# Tuning a nanobody against a Sphingomonas head-tail adaptor protein

The target was a head-tail adaptor protein from an unclassified Sphingomonas, possibly just one domain of it. The site spanned a strand around an exposed isoleucine, a stretch rich in proline and alanine, and a loop bearing a proline and a threonine. Every structure and every effect on binding described here came from computation, not experiment.

Target sequence: MRAGRLDRQIGICKYGIVTNEGGDDVEGFAPALAVAAGIKHLPGAERLQSAENAAMAPTVFLIRWSPDLDPDAPTGINPKDRIEYPVASGRFLNVTSAIELGRRDTIEIAATGAAD

Starting nanobody, numbered sequentially along the chain: QVQLQESGGGLVQAGGSLRLSCAASGSIYRIHNMGWYRQAPGKQRELVAHSLSESYSKYADSVKGRFTISRDNAKNTVYLQMNSLKPEDTAVYYCNANAYGGGPILREYWGQGTQVTVSS

Predicted starting complex, target first:
Amino acid sequence: MRAGRLDRQIGICKYGIVTNEGGDDVEGFAPALAVAAGIKHLPGAERLQSAENAAMAPTVFLIRWSPDLDPDAPTGINPKDRIEYPVASGRFLNVTSAIELGRRDTIEIAATGAAD
Amino acid sequence: QVQLQESGGGLVQAGGSLRLSCAASGSIYRIHNMGWYRQAPGKQRELVAHSLSESYSKYADSVKGRFTISRDNAKNTVYLQMNSLKPEDTAVYYCNANAYGGGPILREYWGQGTQVTVSS
Repeated sequence: MRAGRLDRQIGICKYGIVTNEGGDDVEGFAPALAVAAGIKHLPGAERLQSAENAAMAPTVFLIRWSPDLDPDAPTGINPKDRIEYPVASGRFLNVTSAIELGRRDTIEIAATGAAD
Repeated sequence: QVQLQESGGGLVQAGGSLRLSCAASGSIYRIHNMGWYRQAPGKQRELVAHSLSESYSKYADSVKGRFTISRDNAKNTVYLQMNSLKPEDTAVYYCNANAYGGGPILREYWGQGTQVTVSS
């Protein structure tokens, strides 16, 4: 019943181990996993933050729950990860929280990043 | 603990087609994404195509409209259909995957590469 609310595509960029140009294993971000997402709008909070710093304002994404992304699982979305939005854009937001809403229904992801 | 095996490379005339395959095997909990890169002699390895989901893929500009990436999640296999091949597509093509092998840490894996040679 929530597919119509998930009208965007975002990239989930997991923190992990990648290979640098010298062939060494290093910490870094994997290429995005593209998922359908909705954006949660907070109009009252926007007025309080608009004069100070737009880069500090959180963006809240809603995605369908899955076992692969379950924030309570060791491999789930967590604050080491980042969101690419729009997907494939090179624009990243840092995950600050991820929580399950309902019973295996929705994941709410808060992320912050640079101003547009 | 994850192994990637490419197949389908070879010699083809300009304008021809090839289909590359890459199967992932070993201790795989979950594959996050898979893609194709290439490296020509004396050049840096470059992205060709990356499957970001079953319905969303990213392509290098030089191959858009000619190459198509696809994925069979049941077989942990990614494909690259290469049409309208040009001599400048000559390179070693490498499969890439980011996967969880047995613990909670996502790791990048590379295949051994398969040679594609396009003659004029």

The nanobody's CDR1 reached the target's Asp68 and Thr75 and, together with CDR2, covered its Pro31–Ala34 stretch. CDR3 paired with the target's strand at Ile17 and touched its loop at Pro74 and Thr75. Each candidate carried one or more swaps in the nanobody and was compared with the parent sequence, the best design up to that point.

## Contacts across the three CDRs

H32N/L52M, when placed in the starting sequence, seemed favorable to predicted binding. In CDR1, His32 had touched the target's Lys14 and Leu33, while the smaller Asn32 reached only Leu33. In CDR2, Met52 kept the backbone hydrogen bond that Leu52 had made with the target's Ala34 and also settled against its Ala32. A flexible, nonpolar chain plausibly suited these small alanines, though neither swap was tested alone. Both were carried forward.

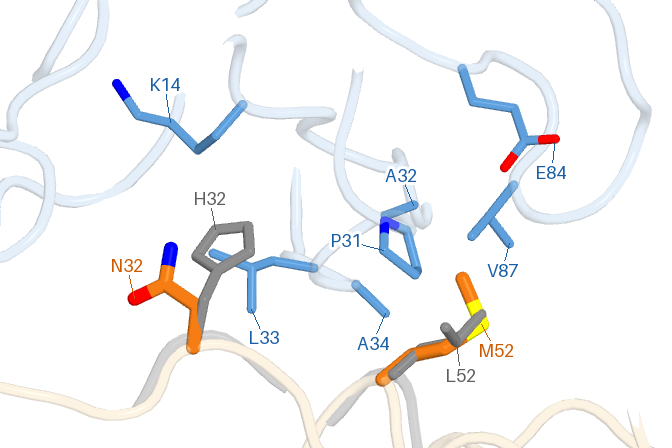
H32N/L52M near the target's Lys14 and Pro31–Ala34, with old side chains gray, new ones orange and target residues blue. Dashes in these pictures mark polar contacts in a single prediction; only those that persist from model to model count as bonds in the text.

As a result of Y56K/Y100R, much of the predicted affinity was lost. Tyr56 in CDR2 had rested on the target's Ala34 and Val87, and Tyr100 in CDR3 had lain against its Thr75 and hydrogen-bonded to that residue's backbone. The candidate could not be placed reliably on the target. Flexible, positively charged chains may have been poor substitutes for rings on these uncharged patches.

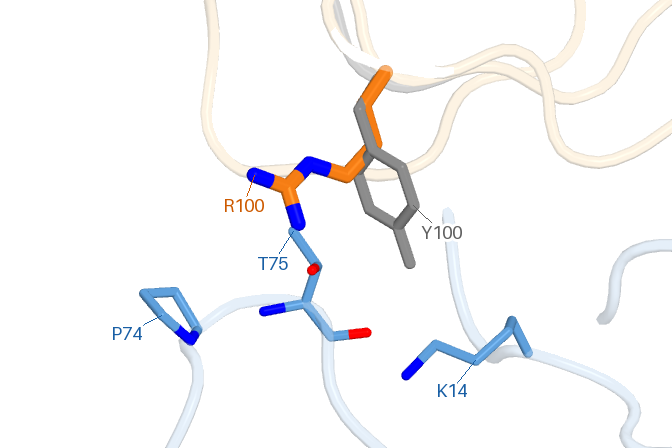
Y100R, overlaid on the parent's pose, near the target's Lys14, Pro74 and Thr75.

With E108S engineered into CDR3, the nanobody was predicted to be a looser partner. Ser108 kept Glu108's backbone pairing with the target's Ile17 and its contact with Val18, but lost the hydrogen bond to the Thr19 backbone, probably for lack of reach. The nanobody's Trp110 now touched Thr19, yet its Arg107 lost a salt bridge to the target's Asp25, and its Tyr100 and Pro104 loosened their hold on the Pro74–Thr75 loop. One shortened side chain appeared to unsettle much of CDR3.

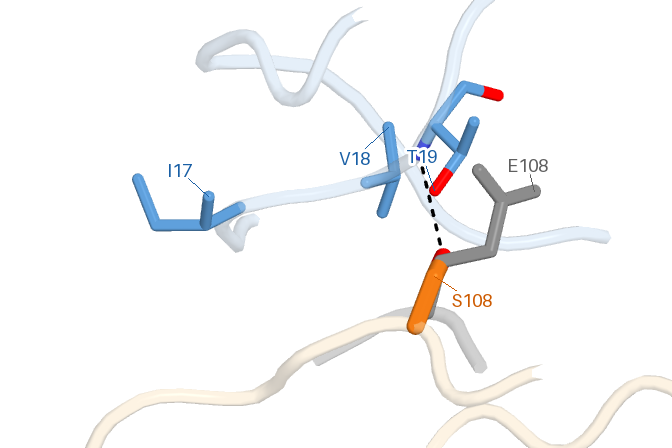
E108S beside the target's Ile17, Val18 and Thr19.

S53M/P104M, compared with the parent sequence, produced looser modelled binding. In CDR2, Ser53 had touched the target's Ala34, whereas Met53 met Val35 instead. In CDR3, Pro104 had sat against the target's Pro74, but Met104 only grazed Pro74 and Thr75. Giving up a compact ring that also stiffens the loop may have contributed.

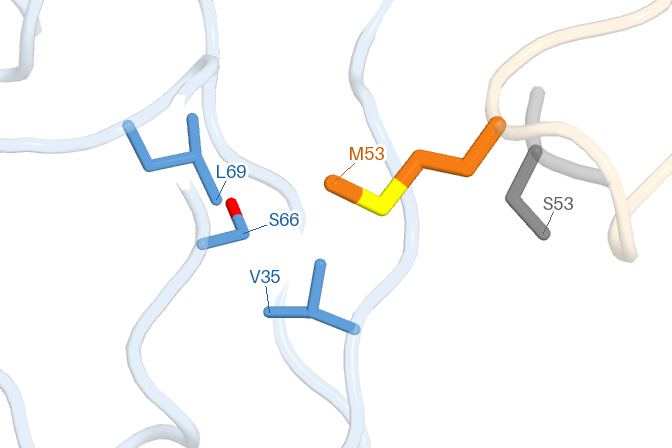
S53M, with the parent overlaid on the new pose, near the target's Val35, Ser66 and Leu69.

## CDR3 at the target's Pro74–Thr75 loop

S55D/G102R/P104Y appeared to favor binding in the prediction. Positions 55 in CDR2 and 102 in CDR3 made no lasting contact with the target before or after. Tyr104 covered the target's Thr75 as well as Pro74, although the nanobody's Tyr100 lost its hydrogen bond to the Thr75 backbone. Aromatic rings often stack well on proline, so Tyr104 was the likeliest contributor, but indirect effects of the charged swaps could not be excluded. All three entered the parent sequence.

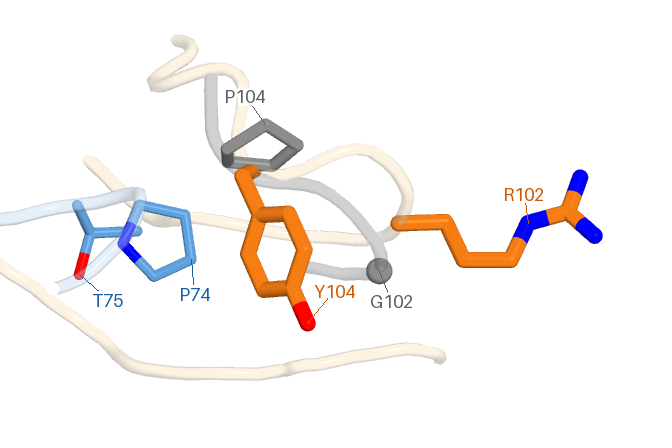
P104Y and G102R, shown with the target's Pro74 and Thr75.

Following Y100P/Y104W/R107N, computed affinity fell sharply. The swaps replaced Tyr100 on the target's Thr75, Tyr104 on its Pro74 and Thr75, and Arg107, which had lain along its Ile17 and paired with Asp25. No dependable complex emerged. Proline restricts the backbone and asparagine cannot form a salt bridge, so the result said little about tryptophan by itself.

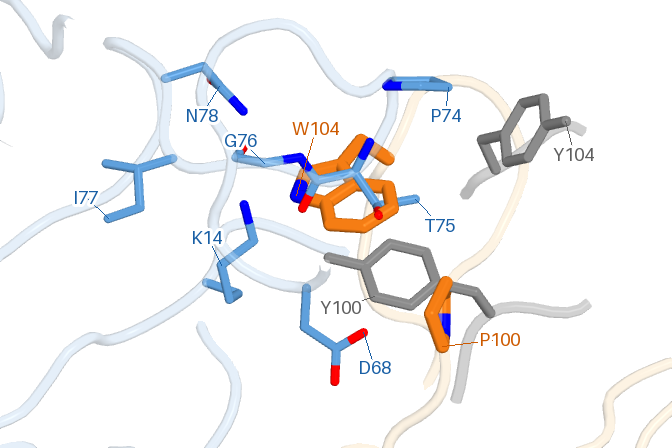
Y104W and Y100P, overlaid on the parent's pose, near the target's Asp68 and Pro74–Asn78.

## CDR2 beside the target's Ala34

Once M52Q was introduced, the target was expected to find the nanobody a far looser partner. Met52 had touched the target's Ala32 and bonded to the Ala34 backbone, but Gln52 merely skimmed Pro31 through Ala34. The nanobody's Asn33 also lost its hydrogen bond to the target's Pro31, and His50 and Ser53 lost their contacts with Pro31 and Ala34, respectively. Glutamine is close to methionine in size, which suggested that its polar amide was the problem on this nonpolar patch.

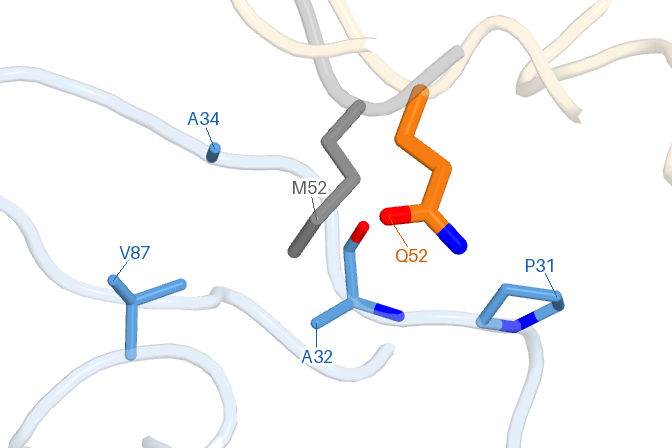
M52Q among the target's Pro31, Ala32, Ala34 and Val87.

Y56F gave predicted binding about equivalent to that of the parent sequence. Phe56 stayed on the target's Ala34 but no longer reached Val87, implying that the hydroxyl and that contact mattered little. With no clear gain, Tyr56 was retained.

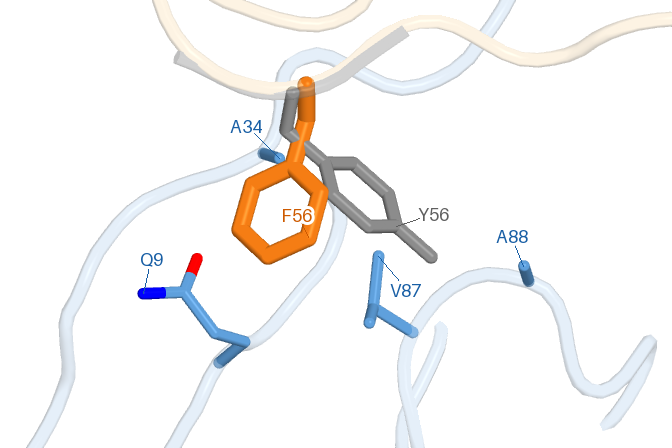
Y56F near the target's Ala34, Val87 and Ala88.

## CDR3 along the target's Ile17 strand

I105S, placed in the parent sequence, seemed strongly unfavorable to modelled binding. Ile105 had only brushed the target's Ile17, yet the serine candidate had no trustworthy docked position. The contacts did not explain so large an effect; isoleucine may have helped to shape CDR3.

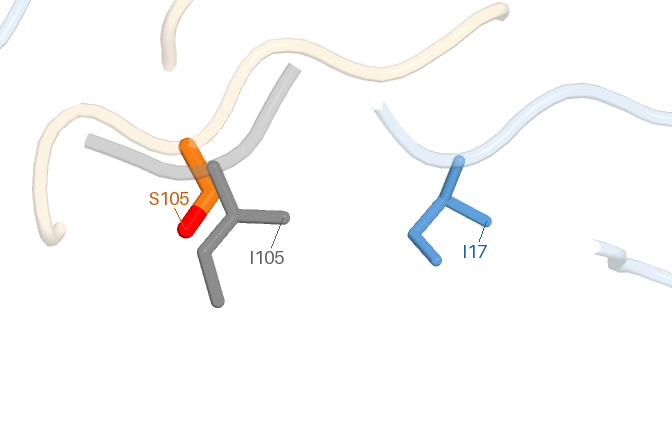
I105S next to the target's Ile17.

As a result of Y56H/L106E/E108Y, predicted affinity dropped steeply. Tyr56 had covered the target's Ala34 and Val87. Leu106 and Glu108 had both paired with the backbone of its Ile17, with Leu106 also touching Lys14, and Glu108 reaching Val18 and Thr19. The candidate's placement was left uncertain. Backbone bonds do not require a particular side chain, but changing the charge and bulk of both residues may have disturbed the pairing.

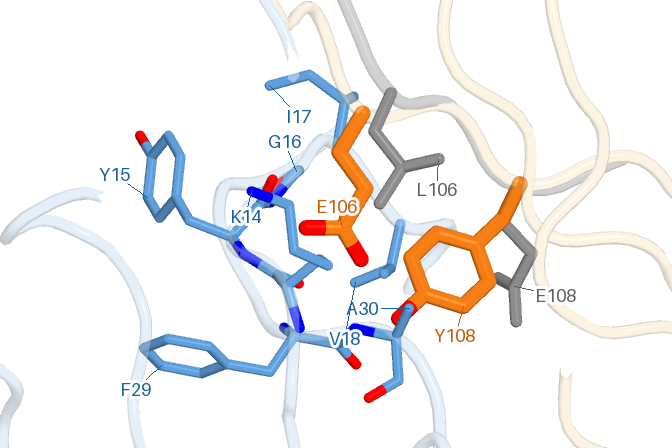
E108Y and L106E, overlaid on the parent's pose, along the target's Lys14–Val18 segment.

With N98L/L106F built in, the nanobody became a much looser partner in the model. Asn98 had touched the target's Ala30, while Leu106 had lain against its Lys14 and bonded to the Ile17 backbone. No convincing bound arrangement was found. A rigid ring might have crowded the strand pairing at 106, but that could not be separated from the effect of leucine at 98.

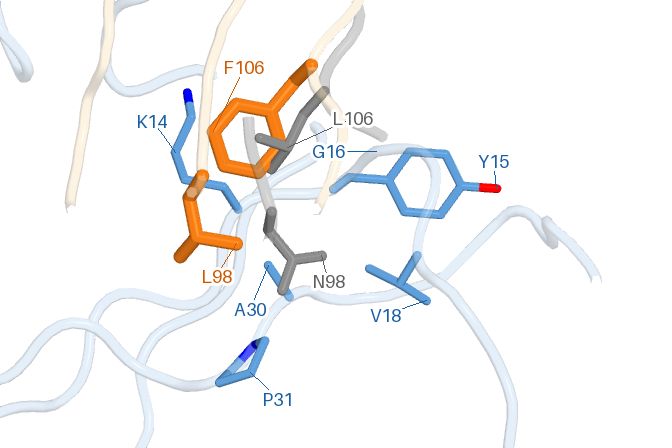
L106F and N98L near the target's Lys14, Val18, Ala30 and Pro31.

## Around the target's Pro31 and Pro74

N33F/Y104Q/I105M produced far looser computed binding than the parent sequence. In CDR1, Asn33 had touched the target's Pro31 and hydrogen-bonded to its backbone, a bond that phenylalanine's side chain cannot make. The candidate also gave up Tyr104's ring on the target's Pro74 and Thr75 and altered Ile105, beside its Ile17. Any of these could have accounted for the lack of a reliable docking.

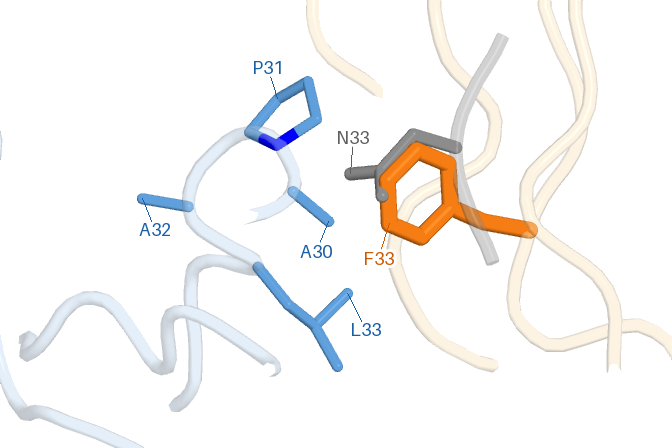
N33F beside the target's Ala30–Leu33 stretch.

Y104E/E108G appeared highly unfavorable to predicted binding. Glu104 still touched the target's Pro74 but not Thr75. Gly108 kept the backbone pairing with its Ile17 while losing Val18 and Thr19. The nanobody's Trp110 picked up Thr19, and its Asn33 lost close contact with Pro31. As with serine at 108, the backbone pairing alone was apparently not enough, though the new charge at 104 may also have hurt.

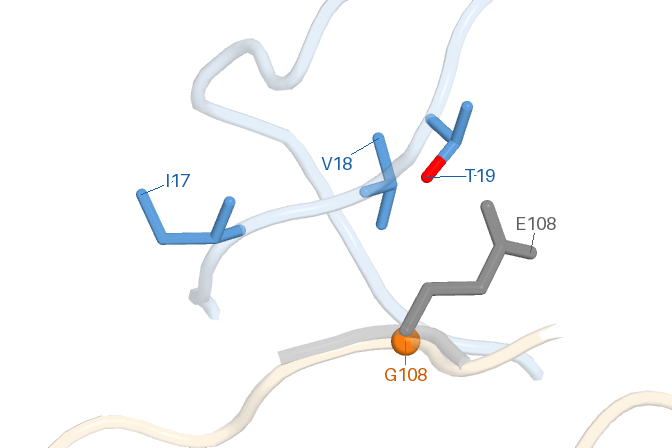
E108G beside the target's Ile17, Val18 and Thr19.

With Y104I, some of the expected affinity was lost. Ile104 touched the target's Pro74 and Thr75 just as Tyr104 had, so the identity of the partners did not explain the decline. Tyrosine's flat face probably fitted them better than a branched aliphatic chain did.

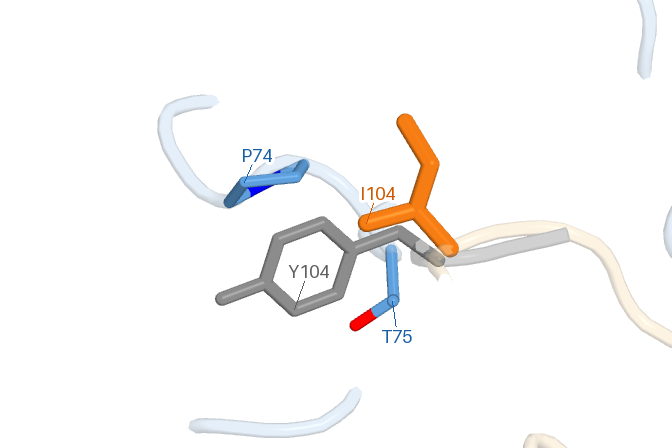
Y104I against the target's Pro74 and Thr75.

When M52I/Y104G was engineered in, the nanobody was predicted to be a far looser partner. Met52 had held the target's Ala32 and Ala34, and Tyr104 its Pro74 and Thr75; the new complex was too uncertain to read. Glycine left no side chain at 104, and isoleucine, unlike leucine or methionine, branches next to the backbone, which might have hindered the bond to Ala34.

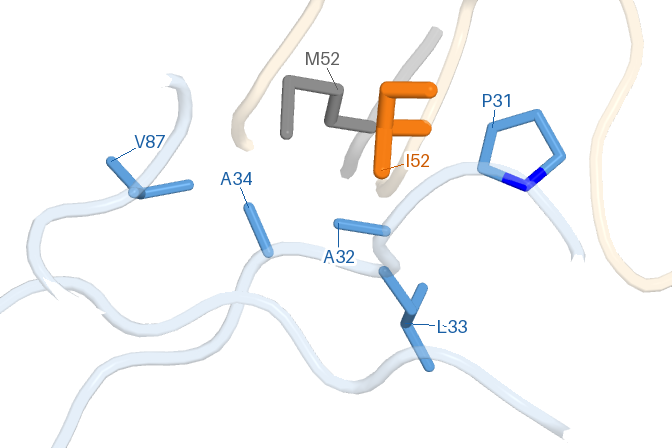
M52I near the target's Pro31–Ala34 stretch and Val87.

N33G/E108L, compared with the parent sequence, gave much looser modelled binding. Asn33 had hydrogen-bonded to the backbone of the target's Pro31, and Glu108 to that of its Thr19. Neither glycine nor leucine offers a polar side chain for such bonds, which may be why no credible bound position resulted.

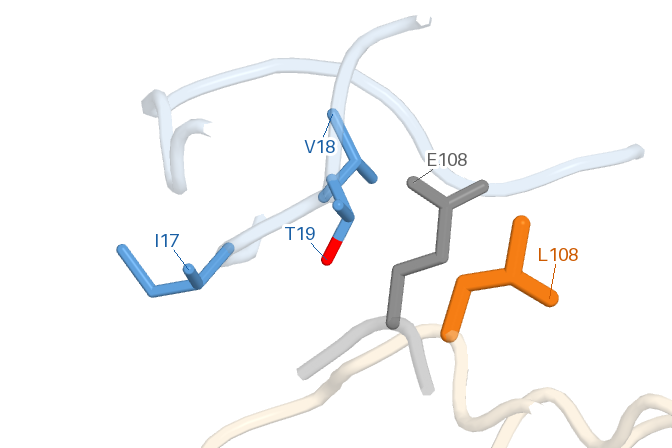
E108L beside the target's Ile17, Val18 and Thr19.

N98F, when placed in the parent sequence, seemed favorable to predicted binding. In CDR3, Asn98 had touched only the target's Ala30, whereas Phe98 spanned Val18, Ala30 and Pro31. The nanobody's Asn32 and Ser53 lost their contacts with the target's Leu33 and Ala34, but covering this nonpolar patch with a ring apparently outweighed that. Leucine here had been tried only alongside L106F, so its own effect remained unknown. Phe98 was kept.

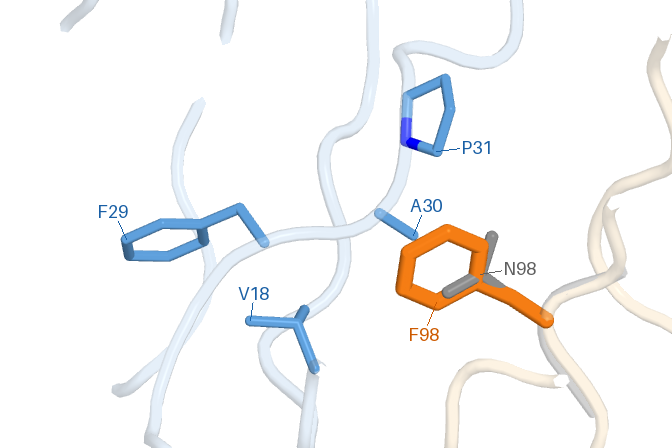
N98F among the target's Val18, Phe29, Ala30 and Pro31.

## The interface as a whole

The best design combined H32N/L52M/S55D/N98F/G102R/P104Y. It was predicted to bind far better than the starting nanobody, with a confidently modelled interface.

Final sequence: QVQLQESGGGLVQAGGSLRLSCAASGSIYRINNMGWYRQAPGKQRELVAHSMSEDYSKYADSVKGRFTISRDNAKNTVYLQMNSLKPEDTAVYYCNAFAYGRGYILREYWGQGTQVTVSS

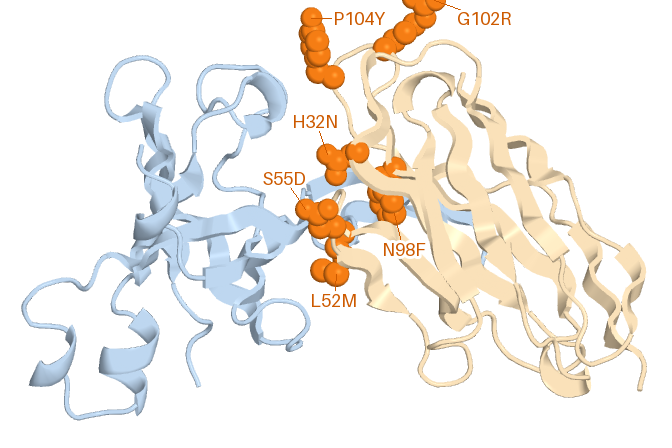
The final complex, with the target pale blue, the nanobody pale orange and the side chains that differ from the start as orange spheres.

The predictions favored nonpolar cover for the target's small side chains: phenylalanine at nanobody position 98 over Val18, Ala30 and Pro31, methionine at 52 against Ala32, and tyrosine at 104 over Pro74 and Thr75. They also favored keeping the backbone pairing of Leu106 and Glu108 with the target's Ile17, with a long polar side chain at 108 to reach Thr19.

Other nanobody residues supported the modelled interface without being tested alone. Arg30 and Arg107 formed salt bridges with the target's Asp68 and Asp25, respectively, Asn33 and His50 held its Pro31, and Tyr100 lay on its Thr75. Position 56 tolerated phenylalanine as well as tyrosine.

The clearest things to avoid, according to the predictions, were a polar amide at 52, a short side chain at 108, isoleucine in place of tyrosine at 104, and serine at 105, where isoleucine mattered despite hardly meeting the target.